Minibinder variants against a FAS1-like dehydratase domain-containing protein

The starting design was a 63-residue minibinder that laid one strand and one helix against its target, a FAS1-like dehydratase domain-containing protein from Caulobacteraceae.

Target sequence: MIDRKHIGATTEEVSIDVELSQLRLFCQAIGETNPVFLDAEAARAAGHERIPTPPTYPQTLLNLSPFKKNLVLDVIEADLARMLHGEQVFEHHHPIRVGDTLRLRQTVADIYDKKDGALEFVVLETLARNQDDVVCATLKSVAVIRN

Starting binder sequence: GVPFKPMRIRMTFKLRGLTPEEDRLLMRAGFVYPRRVRERDPDAEEIDVTHEDIEAVARELAQ

Predicted structure:
Amino acid sequence: MIDRKHIGATTEEVSIDVELSQLRLFCQAIGETNPVFLDAEAARAAGHERIPTPPTYPQTLLNLSPFKKNLVLDVIEADLARMLHGEQVFEHHHPIRVGDTLRLRQTVADIYDKKDGALEFVVLETLARNQDDVVCATLKSVAVIRN
Amino acid sequence: GVPFKPMRIRMTFKLRGLTPEEDRLLMRAGFVYPRRVRERDPDAEEIDVTHEDIEAVARELAQ
């Protein structure tokens, strides 16, 4: 059973720039060719202040972020081999655009079990704020561990 | 201009054995599907992307 004392465990805050070169690699990897996501002039012509990022891009920003500790591996010490069925929730509150600097912090939001410990659940929440301290997005990941 | 509309996207998928290709598929499905939903309902704020939706995107890419 994962120890409930880890609820509330949090990372340091880290910063990551939203860079066009990284966004272009992401778009290439997912087969997105719309110039709105690739070219500043095309984005402006479509009415965007700066090149927008796709709705799932915050997960890529999280994955690229220079956190010193991994809450799942280093704090909870979860067995990845037992993890089944994932859930990822993106809540978008404010645009994230090329040129922004995002500040990210991740927290163990909850740990619980069902079926008398046969299924354990770890809920991670990541808060992303921009350079103006505006909350742009929250990411919630629900990992299910089968015992 | 294009106004920003808040959005909540819930993606449900199998986590075990996720390869880089599967990760890219998830990222594409979570981008394409909400866009398709908003083309039909521009004010949609709650969007669920199911495992079935992800598999449908995979079949489209295999063509």

Binder residues Met7, Ile9, Met11 and Phe13 formed backbone hydrogen bonds along the target strand from Gly86 to His92. The binder's first helix lay across target Phe26, Ile30 and Pro55, with a salt bridge to target Glu32. All structures were predictions, and every change in binding was computed from them rather than measured. Each candidate carried replacements in the best binder so far, called the parent.

1. For predicted binding, p.Lys14Glu with p.Leu15Lys was very harmful. In the loop after the binder's strand, Lys14 had rested on target His85 and Leu15 on target Met83. The candidate could not be placed reliably, and either the charge reversal or the loss of a hydrophobic side chain may have been responsible.

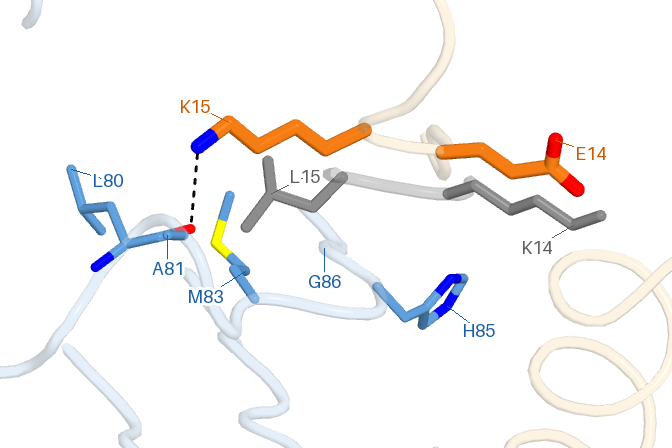
The p.Lys14Glu and p.Leu15Lys sites, with old side chains gray, new ones orange, and target residues including Met83 and His85 blue. Here and below, any dashes link polar atoms that lie close in one sampled model; only those that persist from model to model count as bonds in the text.

2. The computed outcome for p.Gly17Pro, compared with the parent, was a large loss. Binder Gly17 had made no consistent contact, yet the candidate had no dependable binding position. Proline may have restricted this particular version of the loop unfavorably, but the contacts gave no explanation.

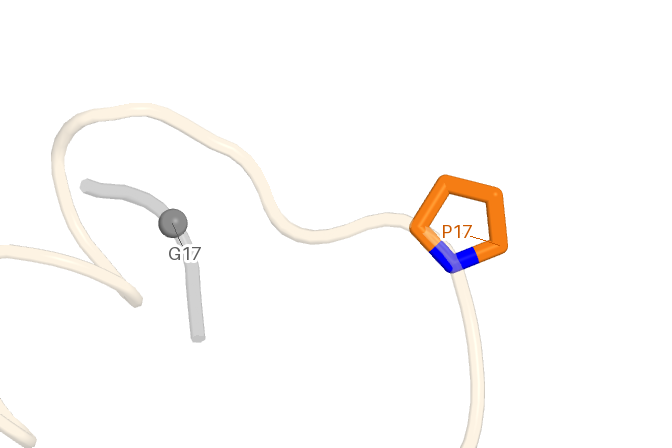
The p.Gly17Pro replacement, laid onto the parent's pose.

3. With p.Gly30Phe and p.Pro34Ala, the modelled grip tightened greatly, and this candidate became the parent. The binder shifted: in its helix, Phe30 lay against target Gln88 and Phe90, where glycine had only grazed target Pro55 and Thr56. Binder Ala34 brushed target Thr56, and binder Asp23 reached target His85. Removing glycine and proline plausibly steadied the helix, though neither replacement was tested alone.

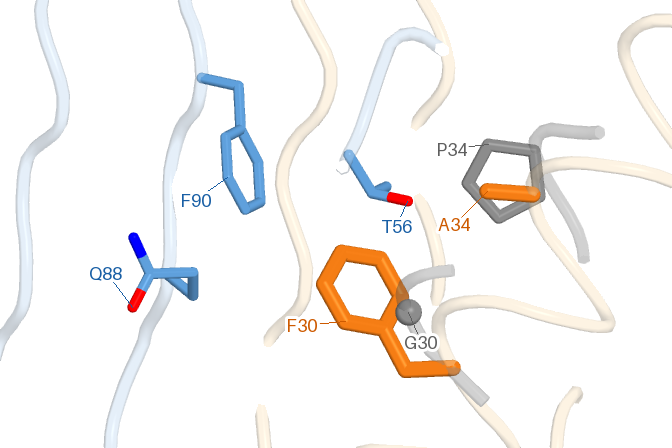
The p.Gly30Phe and p.Pro34Ala sites near target Thr56, Gln88 and Phe90, with the old binder laid onto the new pose.

4. Combining p.Arg10Leu and p.Arg35Lys was severely detrimental to predicted binding. On the binder's strand, Arg10 had formed a salt bridge with target Glu87; on its helix, Arg35 had hydrogen-bonded to the backbone of target Ile30. No trustworthy complex emerged. Leucine lacks the charge and lysine has fewer hydrogen-bond donors, so either could have contributed.

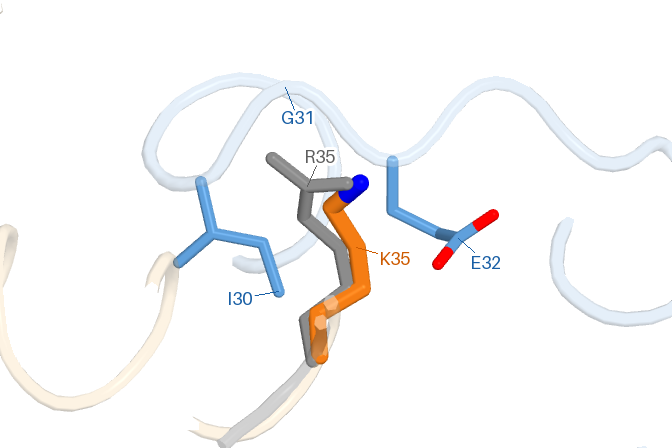
The p.Arg35Lys site beside target Ile30, Gly31 and Glu32.

5. Against the parent, the predicted result of p.Arg8Met with p.Phe30Leu was a heavy loss. Binder Met8 kept arginine's packing on target Val89 and Glu91, but binder Leu30 left target Gln88 and scarcely reached Phe90. Binder Arg38 also lost its salt bridge to target Glu32 and its nearby packing, suggesting a less well seated helix.

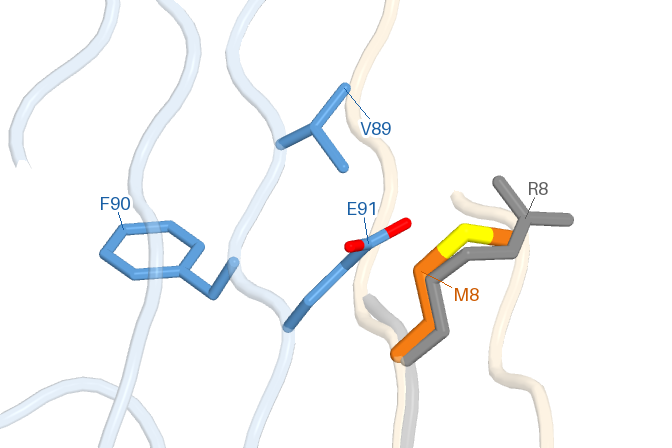
The p.Arg8Met site beside target Val89, Phe90 and Glu91.

6. The modelled grip of the p.Arg28Leu candidate loosened sharply. Arg28, on the binder's helix, had donated a hydrogen bond to the backbone of target Ala29. Leucine's side chain cannot do that, which may explain why the binder's placement became uncertain.

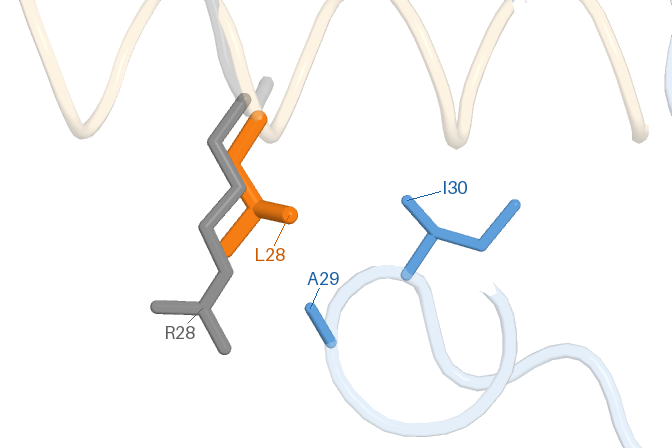
The p.Arg28Leu site near target Ala29 and Ile30.

7. For expected binding, p.Arg16Val was beneficial, and it was carried forward. Arginine in this binder loop had held no lasting contact, whereas valine lightly touched target Leu84. Binder Phe13 also regained packing on target Glu87. A small nonpolar residue may have suited the neighboring leucine, although so light a contact explained little.

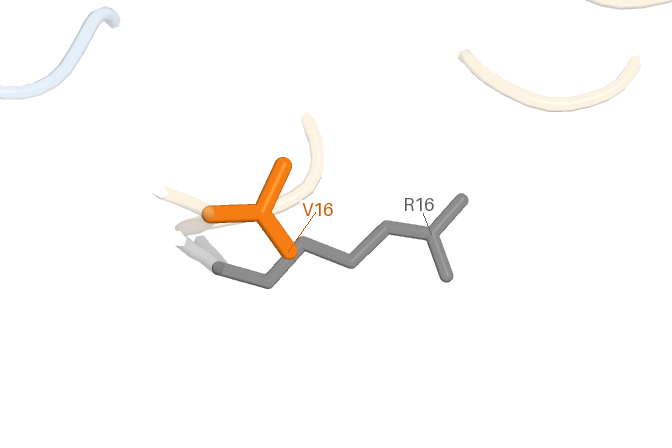
The binder's p.Arg16Val site.

8. The computed outcome for p.Phe31Ser with p.Val32Leu was a loss against the new parent. Binder Phe31 had nestled among target Phe26, Ile30, Thr56 and Gln59; serine hydrogen-bonded to Thr56 but no longer reached Phe26 or Gln59. Binder Leu32 only skimmed target Ile30, where valine had packed, and binder Arg35 lost its hydrogen bond there. The new polar contact apparently did not repay these losses.

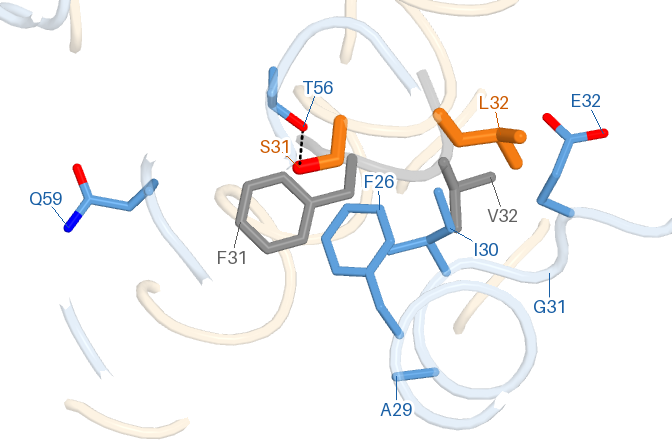
The p.Phe31Ser and p.Val32Leu sites among target Phe26, Ile30, Thr56 and Gln59.

9. With p.Phe13Trp and p.Leu15Gln, the predicted hold weakened greatly. Binder Trp13 kept the backbone hydrogen bond to target Gly86 but stopped packing against it. Binder Gln15 gave up leucine's contact with target Val144 and its backbone hydrogen bond to target Arg146. Added bulk on the strand, added polarity in the loop, or both may have cost binding.

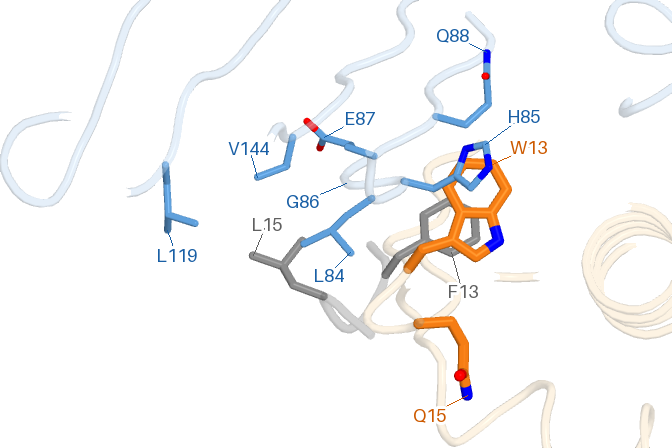
The p.Phe13Trp and p.Leu15Gln sites near target Leu84 through Gln88 and Val144.

10. In the model, p.Phe31Arg was very harmful to binding. The candidate had no credible docking position. Arginine probably fitted poorly because it brought a charge to where the binder's aromatic ring had covered the nonpolar target residues Phe26 and Ile30.

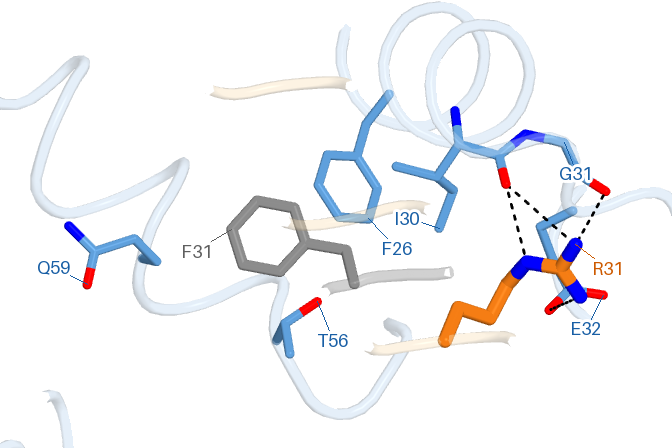
The p.Phe31Arg site among target Phe26, Ile30, Thr56 and Gln59.

11. The predicted outcome for p.Pro3Glu with p.Phe30Gly was a wash, and the parent stayed. Binder position 3 made no stable contact in either form. Binder Gly30 lost the packing on target Phe90, but binder Phe31 took up that contact, perhaps compensating. The ring at position 30 therefore seemed dispensable in this pairing.

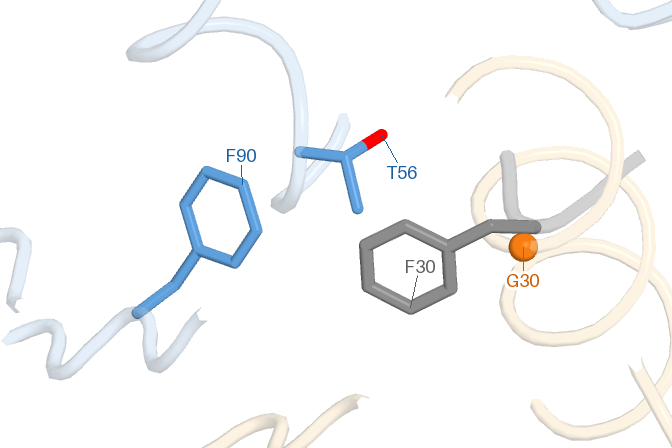
The p.Phe30Gly site near target Thr56 and Phe90.

12. The computed grip with p.Val2Ala and p.Phe30Leu loosened markedly. Near the binder's amino terminus, Ala2 lost valine's backbone hydrogen bond to target Gly47 and most of its packing there and on target His48. Binder Leu30 still met target Phe90. Both candidates with this leucine had now fared badly, but the looser terminus remained another possible cause.

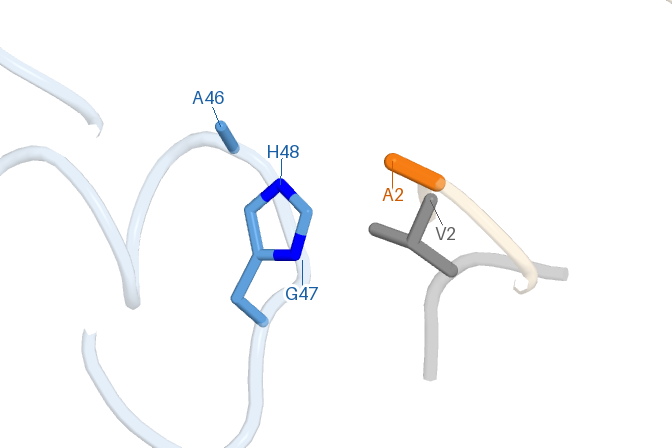
The p.Val2Ala site beside target Ala46, Gly47 and His48.

13. Together, p.Met7Arg and p.Gly17Pro benefited predicted binding, and both entered the parent. Binder Arg7 kept the backbone hydrogen bond to target His92 while shedding methionine's packing, and binder Pro6 took over the contact with target Pro55. Binder Pro17 settled against target Leu84, which glycine had only brushed. Since the same proline was damaging in candidate 2, its effect apparently depended on Arg7 or on the replacements retained in between.

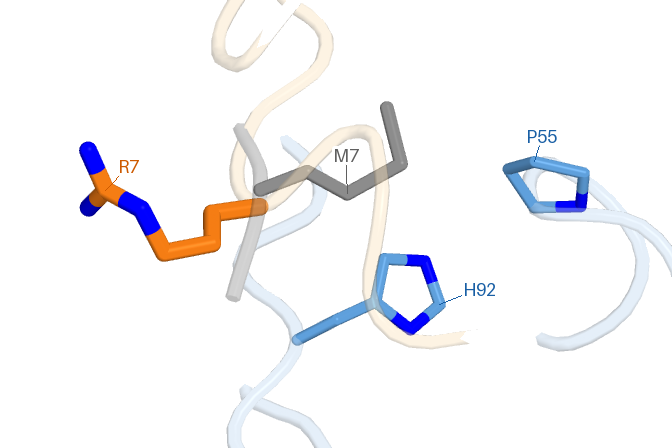
The p.Met7Arg site near target Pro55 and His92.

14. Relative to that parent, p.Phe30Leu with p.Ala34Asn gave a large computed loss. Binder Phe30 had lain on target Thr56 and Phe90, with binder Ala34 just reaching Thr56; the candidate's position was unresolved. Asparagine favors helices less than alanine does, and leucine lacks a flat ring, so both were plausible causes.

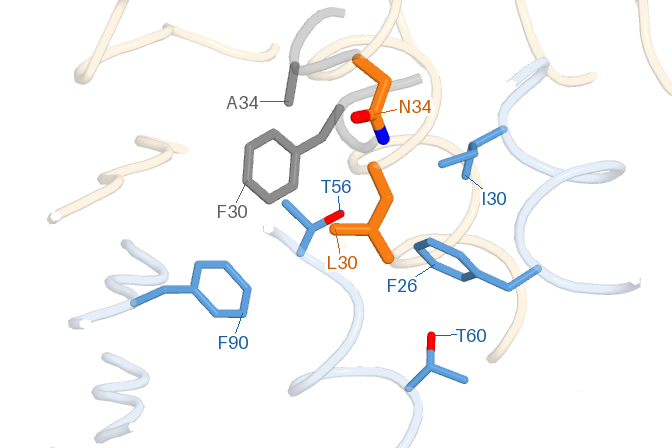
The p.Phe30Leu and p.Ala34Asn sites near target Phe26, Thr56 and Phe90.

15. The predicted grip of the p.Arg38Leu candidate slackened greatly. Arg38, on the binder's helix, had paired with target Glu32 while lying against target Phe37 and Pro55. Leucine kept only the Pro55 contact, suggesting that this site rewarded both reach and positive charge.

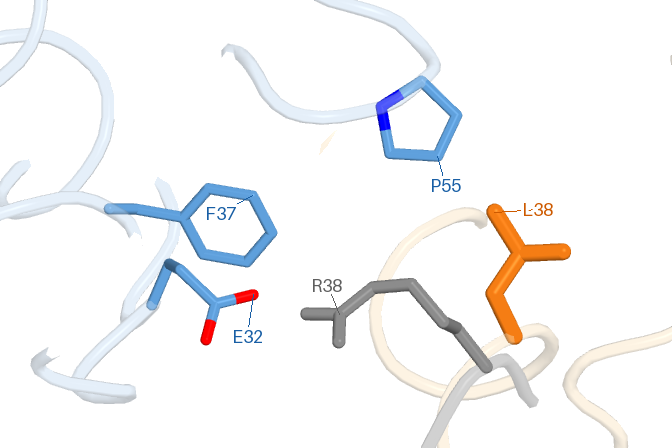
The p.Arg38Leu site beside target Glu32, Phe37 and Pro55.

16. For modelled binding, p.Val32Leu alone was highly damaging. Binder Val32 had sat against target Ile30, and with leucine no reliable arrangement was found. The longer side chain may have fitted that spot poorly, consistent with its weak contact in candidate 8.

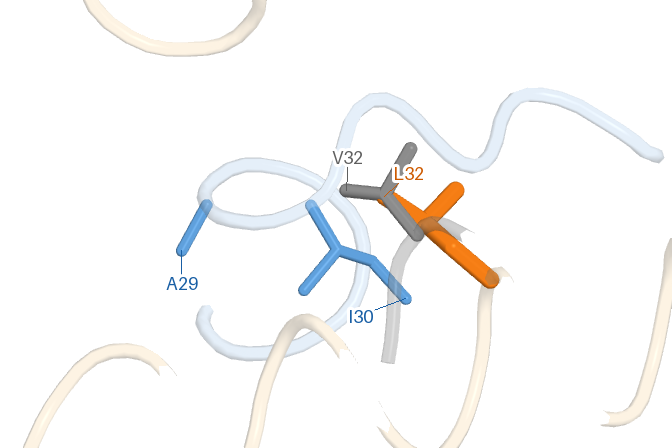
The p.Val32Leu site beside target Ala29 and Ile30.

17. The expected outcome for p.Val16Lys with p.Asp23Gly was a steep loss against the parent. Binder Lys16 lost valine's light touch on target Leu84, while binder Gly23 lost aspartate's hydrogen bond and packing with target His85. Glycine may also have destabilized the helix, but the two replacements' effects could not be separated.

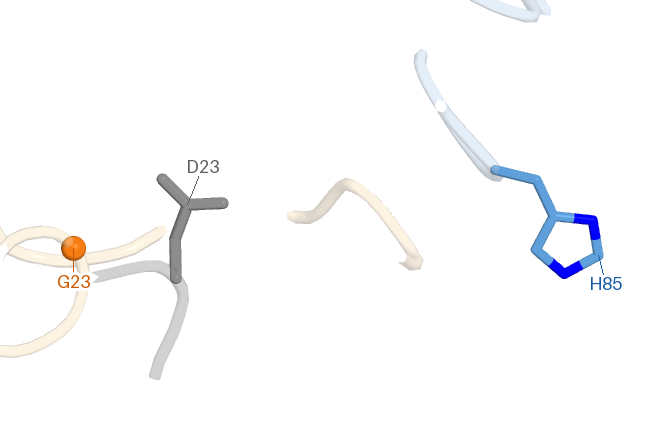
The p.Asp23Gly site beside target His85.

18. With p.Leu15Gln alone, the computed grip loosened. Glutamine in this binder loop still rested on target Val144, so no lost contact accounted for the result. A polar amide was presumably a poorer partner than leucine for that nonpolar side chain.

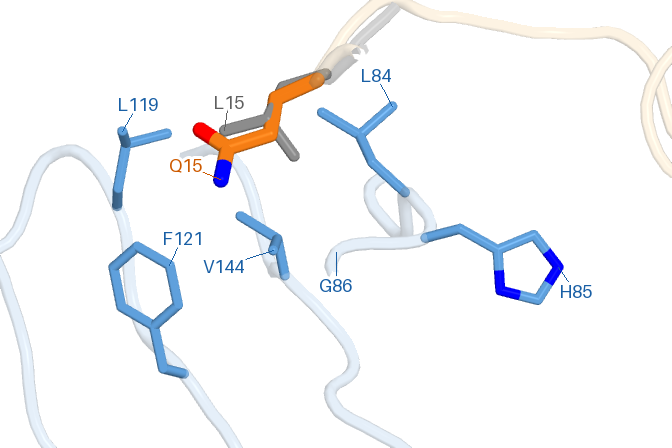
The p.Leu15Gln site near target Leu84, Leu119, Phe121 and Val144.

The best design overall was candidate 13, predicted to bind far better than the start and with a confidently modelled interface. It carried p.Met7Arg, p.Arg16Val, p.Gly17Pro, p.Gly30Phe and p.Pro34Ala.

Final binder sequence: GVPFKPRRIRMTFKLVPLTPEEDRLLMRAFFVYARRVRERDPDAEEIDVTHEDIEAVARELAQ

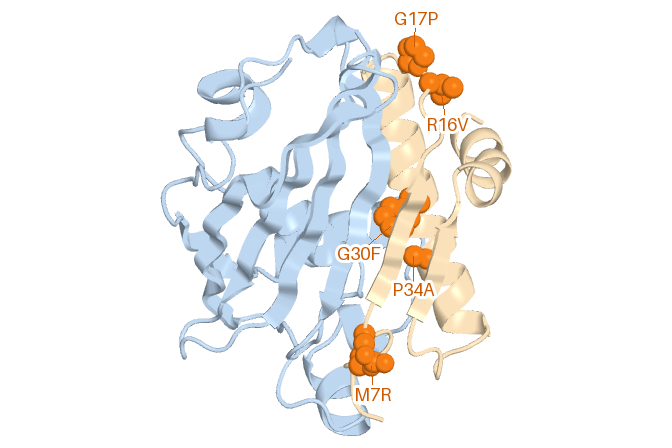
The whole final complex, with the target pale blue, the binder pale orange, and side chains that differ from the start as orange spheres.

The predictions favored a binder that paired its backbone at positions 7, 9, 11 and 13 with the target's Gly86 to His92 strand, with binder Arg10 meeting target Glu87. They preferred a nonpolar loop after it: Leu15 against target Val144, then Val16 and, depending on context, Pro17 near target Leu84.

On the binder's helix, they favored aromatic Phe31 over target Phe26 and Ile30, compact Val32 beside it, and Phe30 together with Ala34. Single replacements supported binder Arg28 for the backbone of target Ala29 and binder Arg38 for target Glu32. Support for binder Arg10, Phe13, Asp23 and Arg35 came only from paired changes. The predictions argued against polar or charged residues at binder positions 15 and 31, and against leucine at 28, 32, 38 and probably 30, where it was never tested alone.